Biochemist: What is the target, and where does the binder sit?

Structural biologist: It is an O-methyltransferase domain-containing protein from the Paniceae grasses, possibly just one domain. The site is mostly helical, with adjoining loops. Every structure, and every gain, loss or tie we discuss, is a computed estimate rather than a measurement.

Biochemist: The target sequence is MENEEEDAAAETPFMMAHGAGFYGYAGRDLELGALFNEAMGADSRVTAGIVVRECGEVFAGLASLVDVGGGDGTMAKAIAKAFPHARCTVLELPQLVGTMPVGGMVEFVAGDMMEFIPPADVVLLKFVLHNWSDEDCVRILKRAKEAISTREPKGKVVIIDTVAGSASSKQAFEAQVFMDICMMMLTTGEVRDEEKWRGLFLHAGFSRHKISPTLGSRSLIELFP

The 92-residue minibinder starts as DDEDEFDEILSKHLPRIILRLLRLLRDGNDDDDDDDNDELGKLEKAIEKYFDNDDDVDEIIDARAKLVERQRKSRNRPDGKGPRVRQLLAFD

The predicted pose of the binder on its target:
């Protein structure tokens, strides 16, 4: 019986949602953590810029959004700035929320995405699901479906993640391969192709999805109940 | 383009991160199973060749597939819950 595994093995849902398995391990190997944080910091900045600039229709008319596992709120803040009539919320671990400013551009809410996601027109899952097994992904997606259930017909889930095989360049393809290996090593999750994604969506009860491969090695997926 | 910049950063950094993790995992996993260390070693060598040859990703894909198949066979015993995360981390 080894309770010492708790943080290093990324056993909590929010640790996994942040790539927490890797972050937990990175707490013991600071050089490795710094390398990974440099790579992932560029992801949040680049992705937020592209989403705001080129995917505005995805967010047209939204009044509310919850960024599940949104960290320090980089993506949620970019969306709130671009769509100032929208109320943007970040769902995160209590200890992270406790370090965030009150009354800022976005609201931080403490919670566990496996149990509850606050109601919203849009539930955003950016680099969350690739950390989780199929079973856990379905659980998260069911919570997301519940969160948008009072917002018919406008409610949807937006996923930003890798769709294997969608790459249009050698460099994007190689990034997908290396990301898949990282997920295999650090998490219970994986990089998934469209058929695997479709299976998750169907099991979670979504009837329609749209994949937009406009983010290099990543894609934006809209799920509709 | 901005997405090319991010993918270029990933292609440079992730293989180095993976190599570091593979070496740490093999060092911490000395009694578990020589077959697991063989497959991890094959993946490590494939990534090292990628750095030498610049476009040897196919060999990396093959090595990854063999590692996954090896672990699937291990999990098809009565306990299918192989501790992949524990096996890949230095926390044995």
């Amino acid at each position: 019986m080894e309770n010492e595994e708790e943080d290093a093995a990324a056993e909590t849902p929010f640790m996994m949602a942040h790539g927490a398995g890797f972050y937990g391990y990175a707490g013991r190997d600071l050089e490795l953590g710094a390398l990974f944080n440099e790579a992932m910091g560029a992801d949040s900045r680049v992705t937020a810029g592209i989403v705001v600039r080129e995917c505005g229709e995805v967010f047209a008319g939204l009044a509310s959004l919850v960024d599940v596992g949104g960290g320090d709120g980089t993506m949620a803040k970019a969306i709130a700035k671009a769509f100032p009539h929208a109320r943007c919320t970040v769902l995160e671990l209590p200890q992270l929320v406790g370090t965030m400013p009150v009354g800022g551009m976005v609201e931080f809410v403490a919670g566990d995405m496996m149990e509850f996601i606050p109601p919203a027109d849009v539930v955003l899952l950016k680099f969350v699901l690739h950390n989780w097994s199929d079973e856990d992904c379905v659980r998260i997606l069911k919570r997301a479906k519940e969160a948008i259930s009072t917002r018919e017909p406008k409610g949807k889930v937006v996923i930003i993640d890798t769709v294997a095989g969608s790459a249009s360049s050698k460099q994007a393809f190689e990034a997908q391969v290396f990301m898949d290996i990282c997920m295999m090593m650090l998490t219970t999750g994986e990089v998934r192709d469209e058929e695997k994604w479709r299976g998750l969506f169907l099991h979670a009860g979504f009837s329609r999805h749209k994949i937009s491969p406009t983010l290099g090695s990543r894609s934006l997926i809209e799920l509709f109940p | 383009d901005d997405e090319d910049e991010f993918d270029e950063i990933l292609s440079k950094h992730l293989p180095r991160i993976i190599l570091r993790l593979l070496r740490l995992l093999r060092d911490g996993n000395d009694d578990d199973d020589d077959d697991d260390n063989d497959e991890l070693g094959k993946l490590e060598k494939a990534i090292e060749k990628y750095f030498d040859n610049d476009d040897d990703v196919d060999e990396i894909i093959d090595a990854r597939a063999k590692l996954v198949e090896r672990q699937r066979k291990s999990r098809n015993r009565p306990d299918g819950k192989g501790p992949r995360v524990r096996q890949l981390l230095a926390f044995d």

Each variant changes the best binder so far, the reference. What does E3D+I17Y+R20K do?

Structural biologist: Predicted affinity falls sharply, and no reliable pose emerges. In the reference, binder Ile17 rests against target Leu32, Leu35 and Phe36, while Arg20 pairs with target Asp29 and Glu31. Tyrosine might crowd that greasy patch, but the changes cannot be separated.

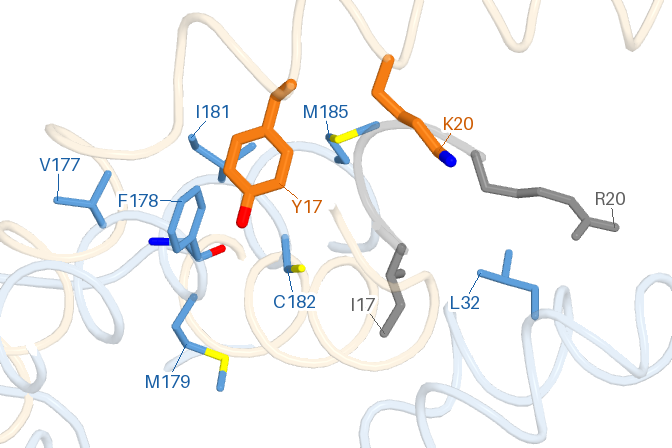
I17Y+R20K overlaid on the reference pose near target Leu32 and Cys182, with old side chains gray, new ones orange and target residues blue. These views use one predicted model apiece and draw its polar contacts as dashes; the text follows the consensus of the predictions, so the two can differ.

Biochemist: And D2E+E8Q+L88I?

Structural biologist: It is predicted to be harmless. Despite a shifted pose, binder Glu2 keeps aspartate's contact with target Ile50 and its salt bridge to Arg53. Binder Gln8 leans more on target Gln171, without evident benefit.

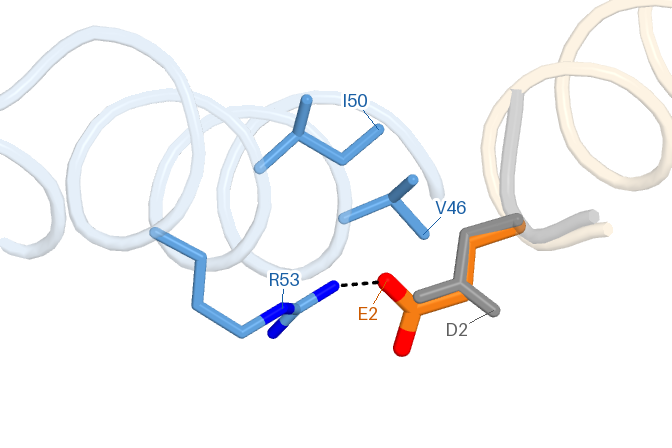
D2E beside target Val46, Ile50 and Arg53.

Biochemist: What about D4G+L89F+A90S?

Structural biologist: Predicted affinity holds steady. Binder position 89 trades packing on target Leu186 for a glancing touch of Met185, while positions 4 and 90 hardly engage either way. All three look peripheral.

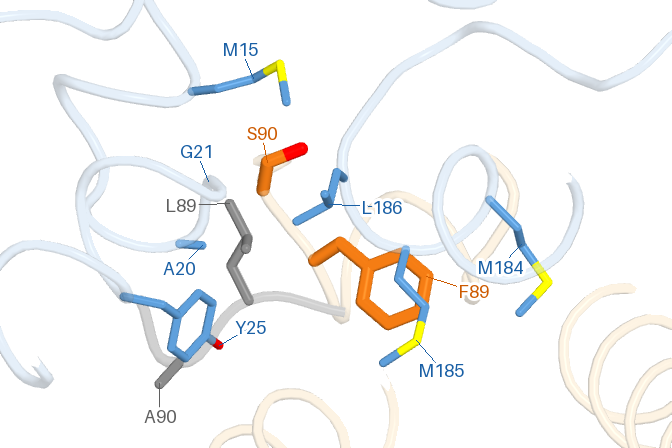
L89F+A90S with target Met184, Met185 and Leu186.

Biochemist: How does S11Y+I18M+R86Y+L89K fare?

Structural biologist: It is predicted to be very harmful. Binder Met18 retains isoleucine's contacts with target Phe178, Ile181 and Met185 but loses Cys182. The pose moves, and bulky Tyr11 settles against target Gln171, perhaps displacing binder Asp7, which stops packing there.

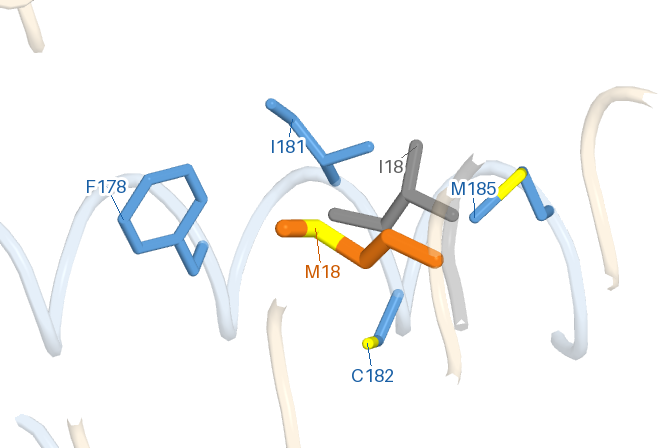
I18M among target Phe178, Ile181, Cys182 and Met185.

Biochemist: And I18L+I60Y+V68G?

Structural biologist: Predicted affinity falls steeply, leaving no trustworthy pose. Binder Ile18 and Ile60 both lie against target Phe178 in the reference, so reshaping them together may spoil the fit around its ring.

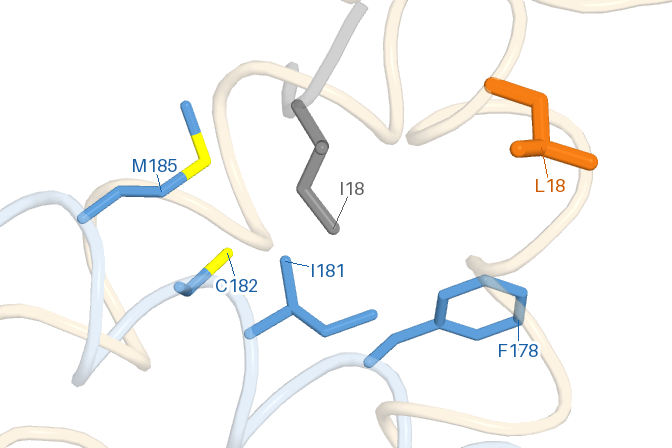
I18L overlaid on the reference pose beside target Phe178, Ile181 and Met185.

Biochemist: What happens with D2A+D7E+V85E?

Structural biologist: Predicted affinity falls. Binder Ala2 cannot pair with target Arg53. Asp7's hydrogen bonds to target Ser217 also vanish, as Glu7 only grazes Gln171 in a shifted pose. The charge is the same, so side-chain length may matter there.

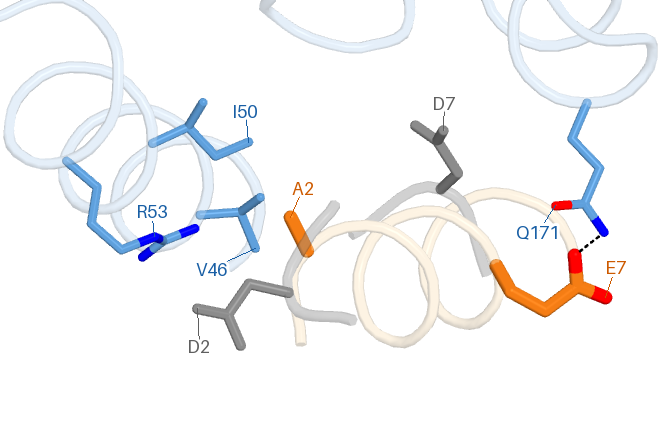
D2A+D7E near target Arg53 and Gln171, with the old binder overlaid on the new pose.

Biochemist: And D2Y+F6Y+L21V?

Structural biologist: This is predicted to be neutral. The pose shifts, and binder Tyr2 replaces the salt bridge to target Arg53 with packing. Tyr6 loses phenylalanine's contact with target Ala42 but hydrogen-bonds to Asp43 and Arg218, possibly compensating. Val21 keeps leucine's partners.

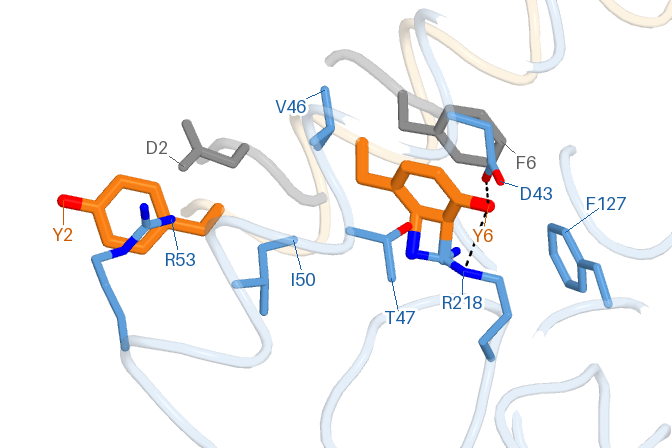
D2Y+F6Y with target Asp43, Arg53 and Arg218.

Biochemist: What does I18W+R20N+I61V give?

Structural biologist: Predicted affinity falls a long way, with no dependable pose. Tryptophan may be too large for binder Ile18's place beside target Phe178 and Ile181. However, Asn20 also removes the charge that pairs with target Asp29 and Glu31.

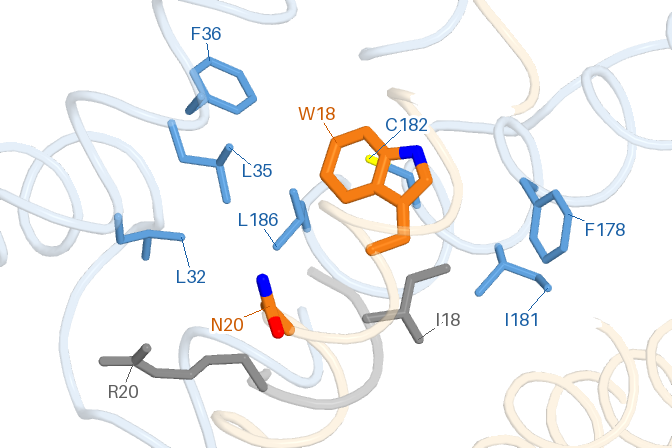
I18W+R20N near target Leu32, Phe178 and Ile181.

Biochemist: How about D7K+E8I+L14A?

Structural biologist: It is predicted to be harmful. The binder shifts, and none of the new side chains holds a steady contact. Lys7 gives up the hydrogen bonds to target Ser217, and Ala14 seems too short to fill leucine's place against target Phe178, Met179 and Cys182.

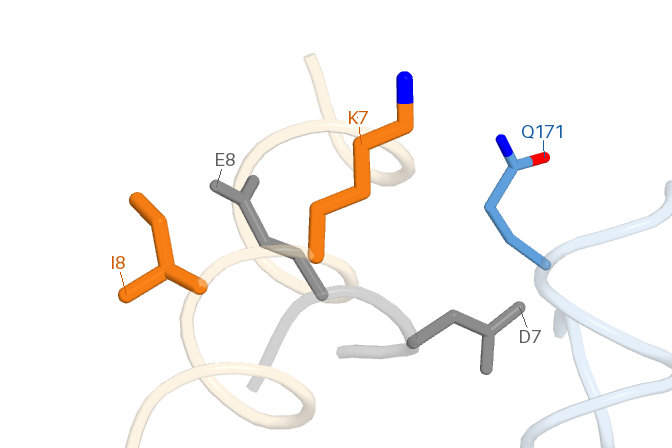
D7K+E8I near target Gln171, with the old binder overlaid on the new pose.

Biochemist: And Y50V+I60L+F91E?

Structural biologist: Predicted affinity falls heavily, and the pose becomes uncertain. Valine cannot supply binder Tyr50's hydrogen bond to target Glu174. Tyr50 and Ile60 also both flank target Phe178 in the reference, so that packing may suffer too.

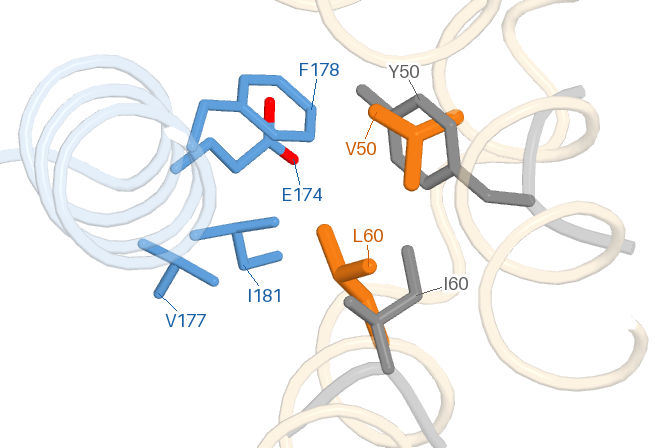
Y50V+I60L beside target Glu174, Val177 and Phe178.

Biochemist: What of L14E+R86E+L89G?

Structural biologist: The combination is predicted to be strongly harmful. In a shifted pose, binder Glu14 keeps target Phe178 but loses Met179 and Cys182, and Gly89 loses Leu186. Placing a charge among nonpolar side chains is a plausible cost.

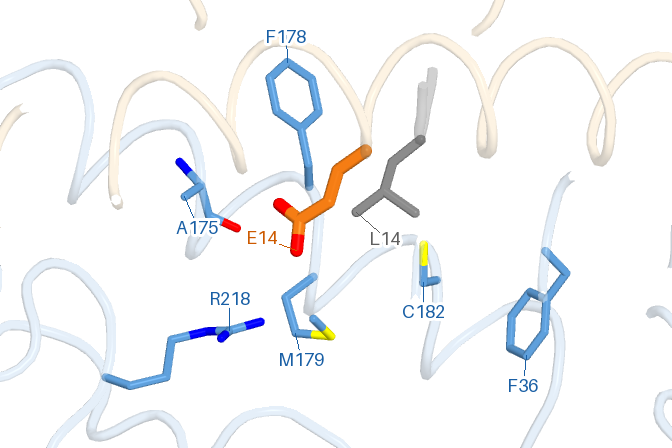
L14E near target Phe178, Met179 and Cys182.

Biochemist: And I18T+R64Y+P83G?

Structural biologist: Predicted affinity rises, making this the new reference. Binder Tyr64 exchanges arginine's salt bridge to target Asp180 for hydrogen bonds to its side chain and backbone, while its ring keeps Ile181 and adds Met184. Thr18, branched like isoleucine but smaller, retains target Phe178, Ile181 and Cys182. Gly83 makes no steady contact. The pose also moves, and no single change can claim the gain.

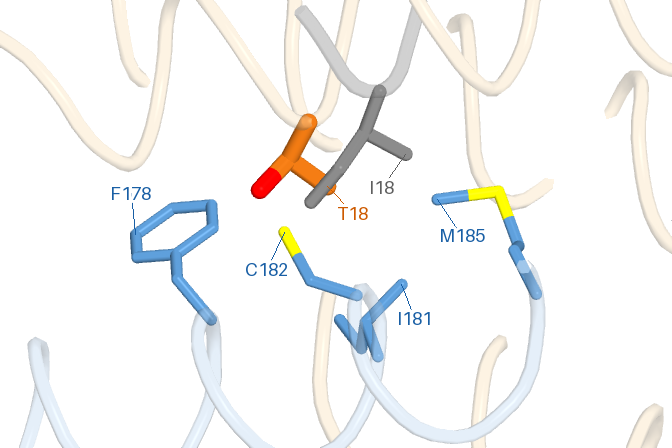
I18T among target Phe178, Ile181, Cys182 and Met185.

Biochemist: From there, what does L10N+H13I+F91Y do?

Structural biologist: Predicted affinity is essentially unchanged. Binder Asn10 touches target Ala175 just as leucine does, and Ile13 keeps Ala39 but loses Glu38. Tyr91 largely abandons phenylalanine's patch around target Phe173, and the contacts do not explain why that is tolerated.

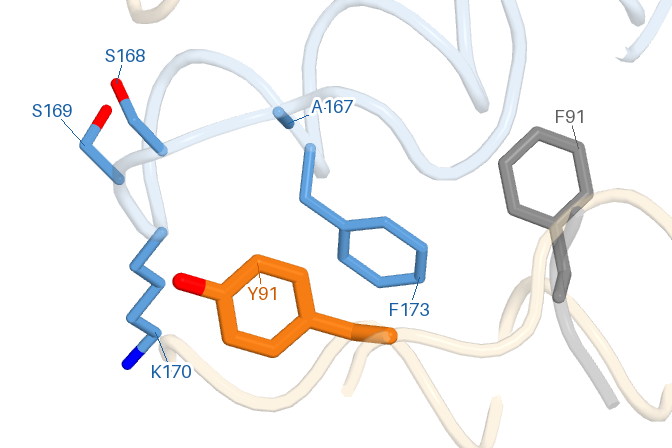
F91Y near target Lys170 and Phe173, with the old binder overlaid on the new pose.

Biochemist: And D2E+L25A+R84Y+L88I?

Structural biologist: It is predicted to be harmful, although binder Tyr84 and Ile88 gain packing around target Phe173. Ala25 surrenders leucine's packing on target Pro13 and Met185, and this time Glu2 loses Ile50 and Arg53. Those losses may outweigh the new loop contacts.

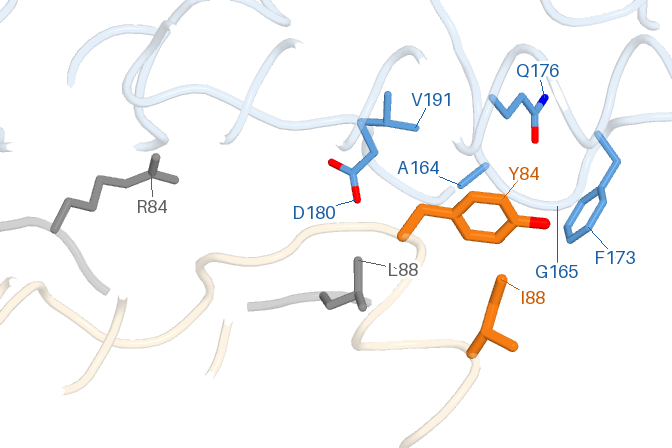
R84Y+L88I near target Phe173, Gln176 and Val191, with the old binder overlaid on the new pose.

Biochemist: What about F6L+L10F+L21G+R77P?

Structural biologist: It is predicted to be helpful, and becomes the reference. Where Leu10 meets only target Ala175, binder Phe10 also reaches Met40, Asp43, Phe127, Met179 and Arg218. In the shifted pose, Leu6 leaves target Asp43, adds Thr47 and Leu215, and hydrogen-bonds through its backbone to Arg218. Gly21 sheds most of leucine's packing, and Pro77 has no steady contact. The smaller residue at 6 may make room for the ring at 10, though neither is tested alone.

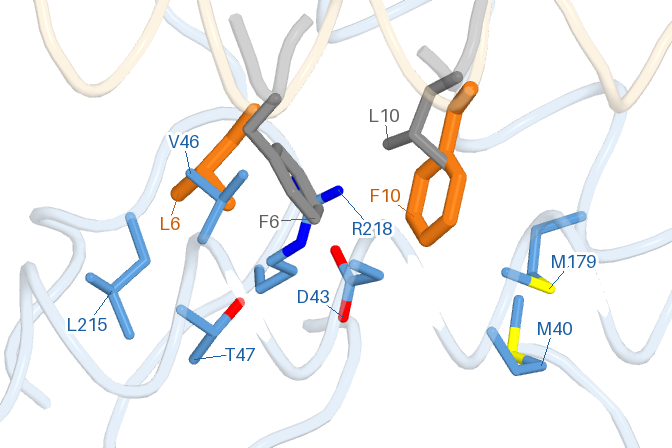
F6L+L10F with target Met40, Asp43, Met179, Leu215 and Arg218.

Biochemist: Which design is best overall?

Structural biologist: That one, carrying I18T+R64Y+P83G and F6L+L10F+L21G+R77P. Its predicted affinity is far above the start's, and its interface is modelled with confidence.

Its sequence is DDEDELDEIFSKHLPRITLRGLRLLRDGNDDDDDDDNDELGKLEKAIEKYFDNDDDVDEIIDAYAKLVERQRKSRNPPDGKGGRVRQLLAFD

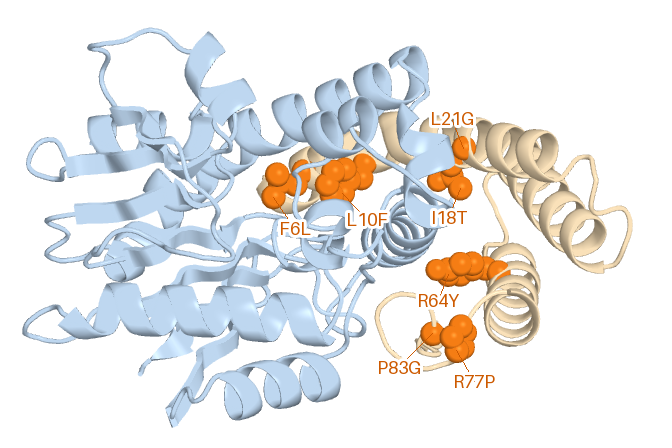
The whole final complex, with the target pale blue, the binder pale orange and side chains that differ from the start as orange spheres.

Biochemist: So what does this target want from a binder?

Structural biologist: The predictions favor a first helix carrying mostly nonpolar packing: Leu6 against target Val46 and Ile50, aromatic Phe10 reaching Met40 and Phe127, Leu14 on Phe178 and Met179, Ile17 on Leu35 and Phe36, compact Thr18 by Ile181, and Leu25 on Met185. From the other helices, binder Tyr50 and Ile60 flank target Phe178.

They also favor well-placed polar groups: binder Asp7 at target Ser217, Arg20 at Glu31, and tyrosines 50 and 64 at Glu174 and Asp180.

They disfavor longer side chains at binder position 7, alanine or a charge at 14, and methionine, leucine or tryptophan at 18, and extra loop contacts alone promise little. Since every variant combines changes, each preference remains an inference.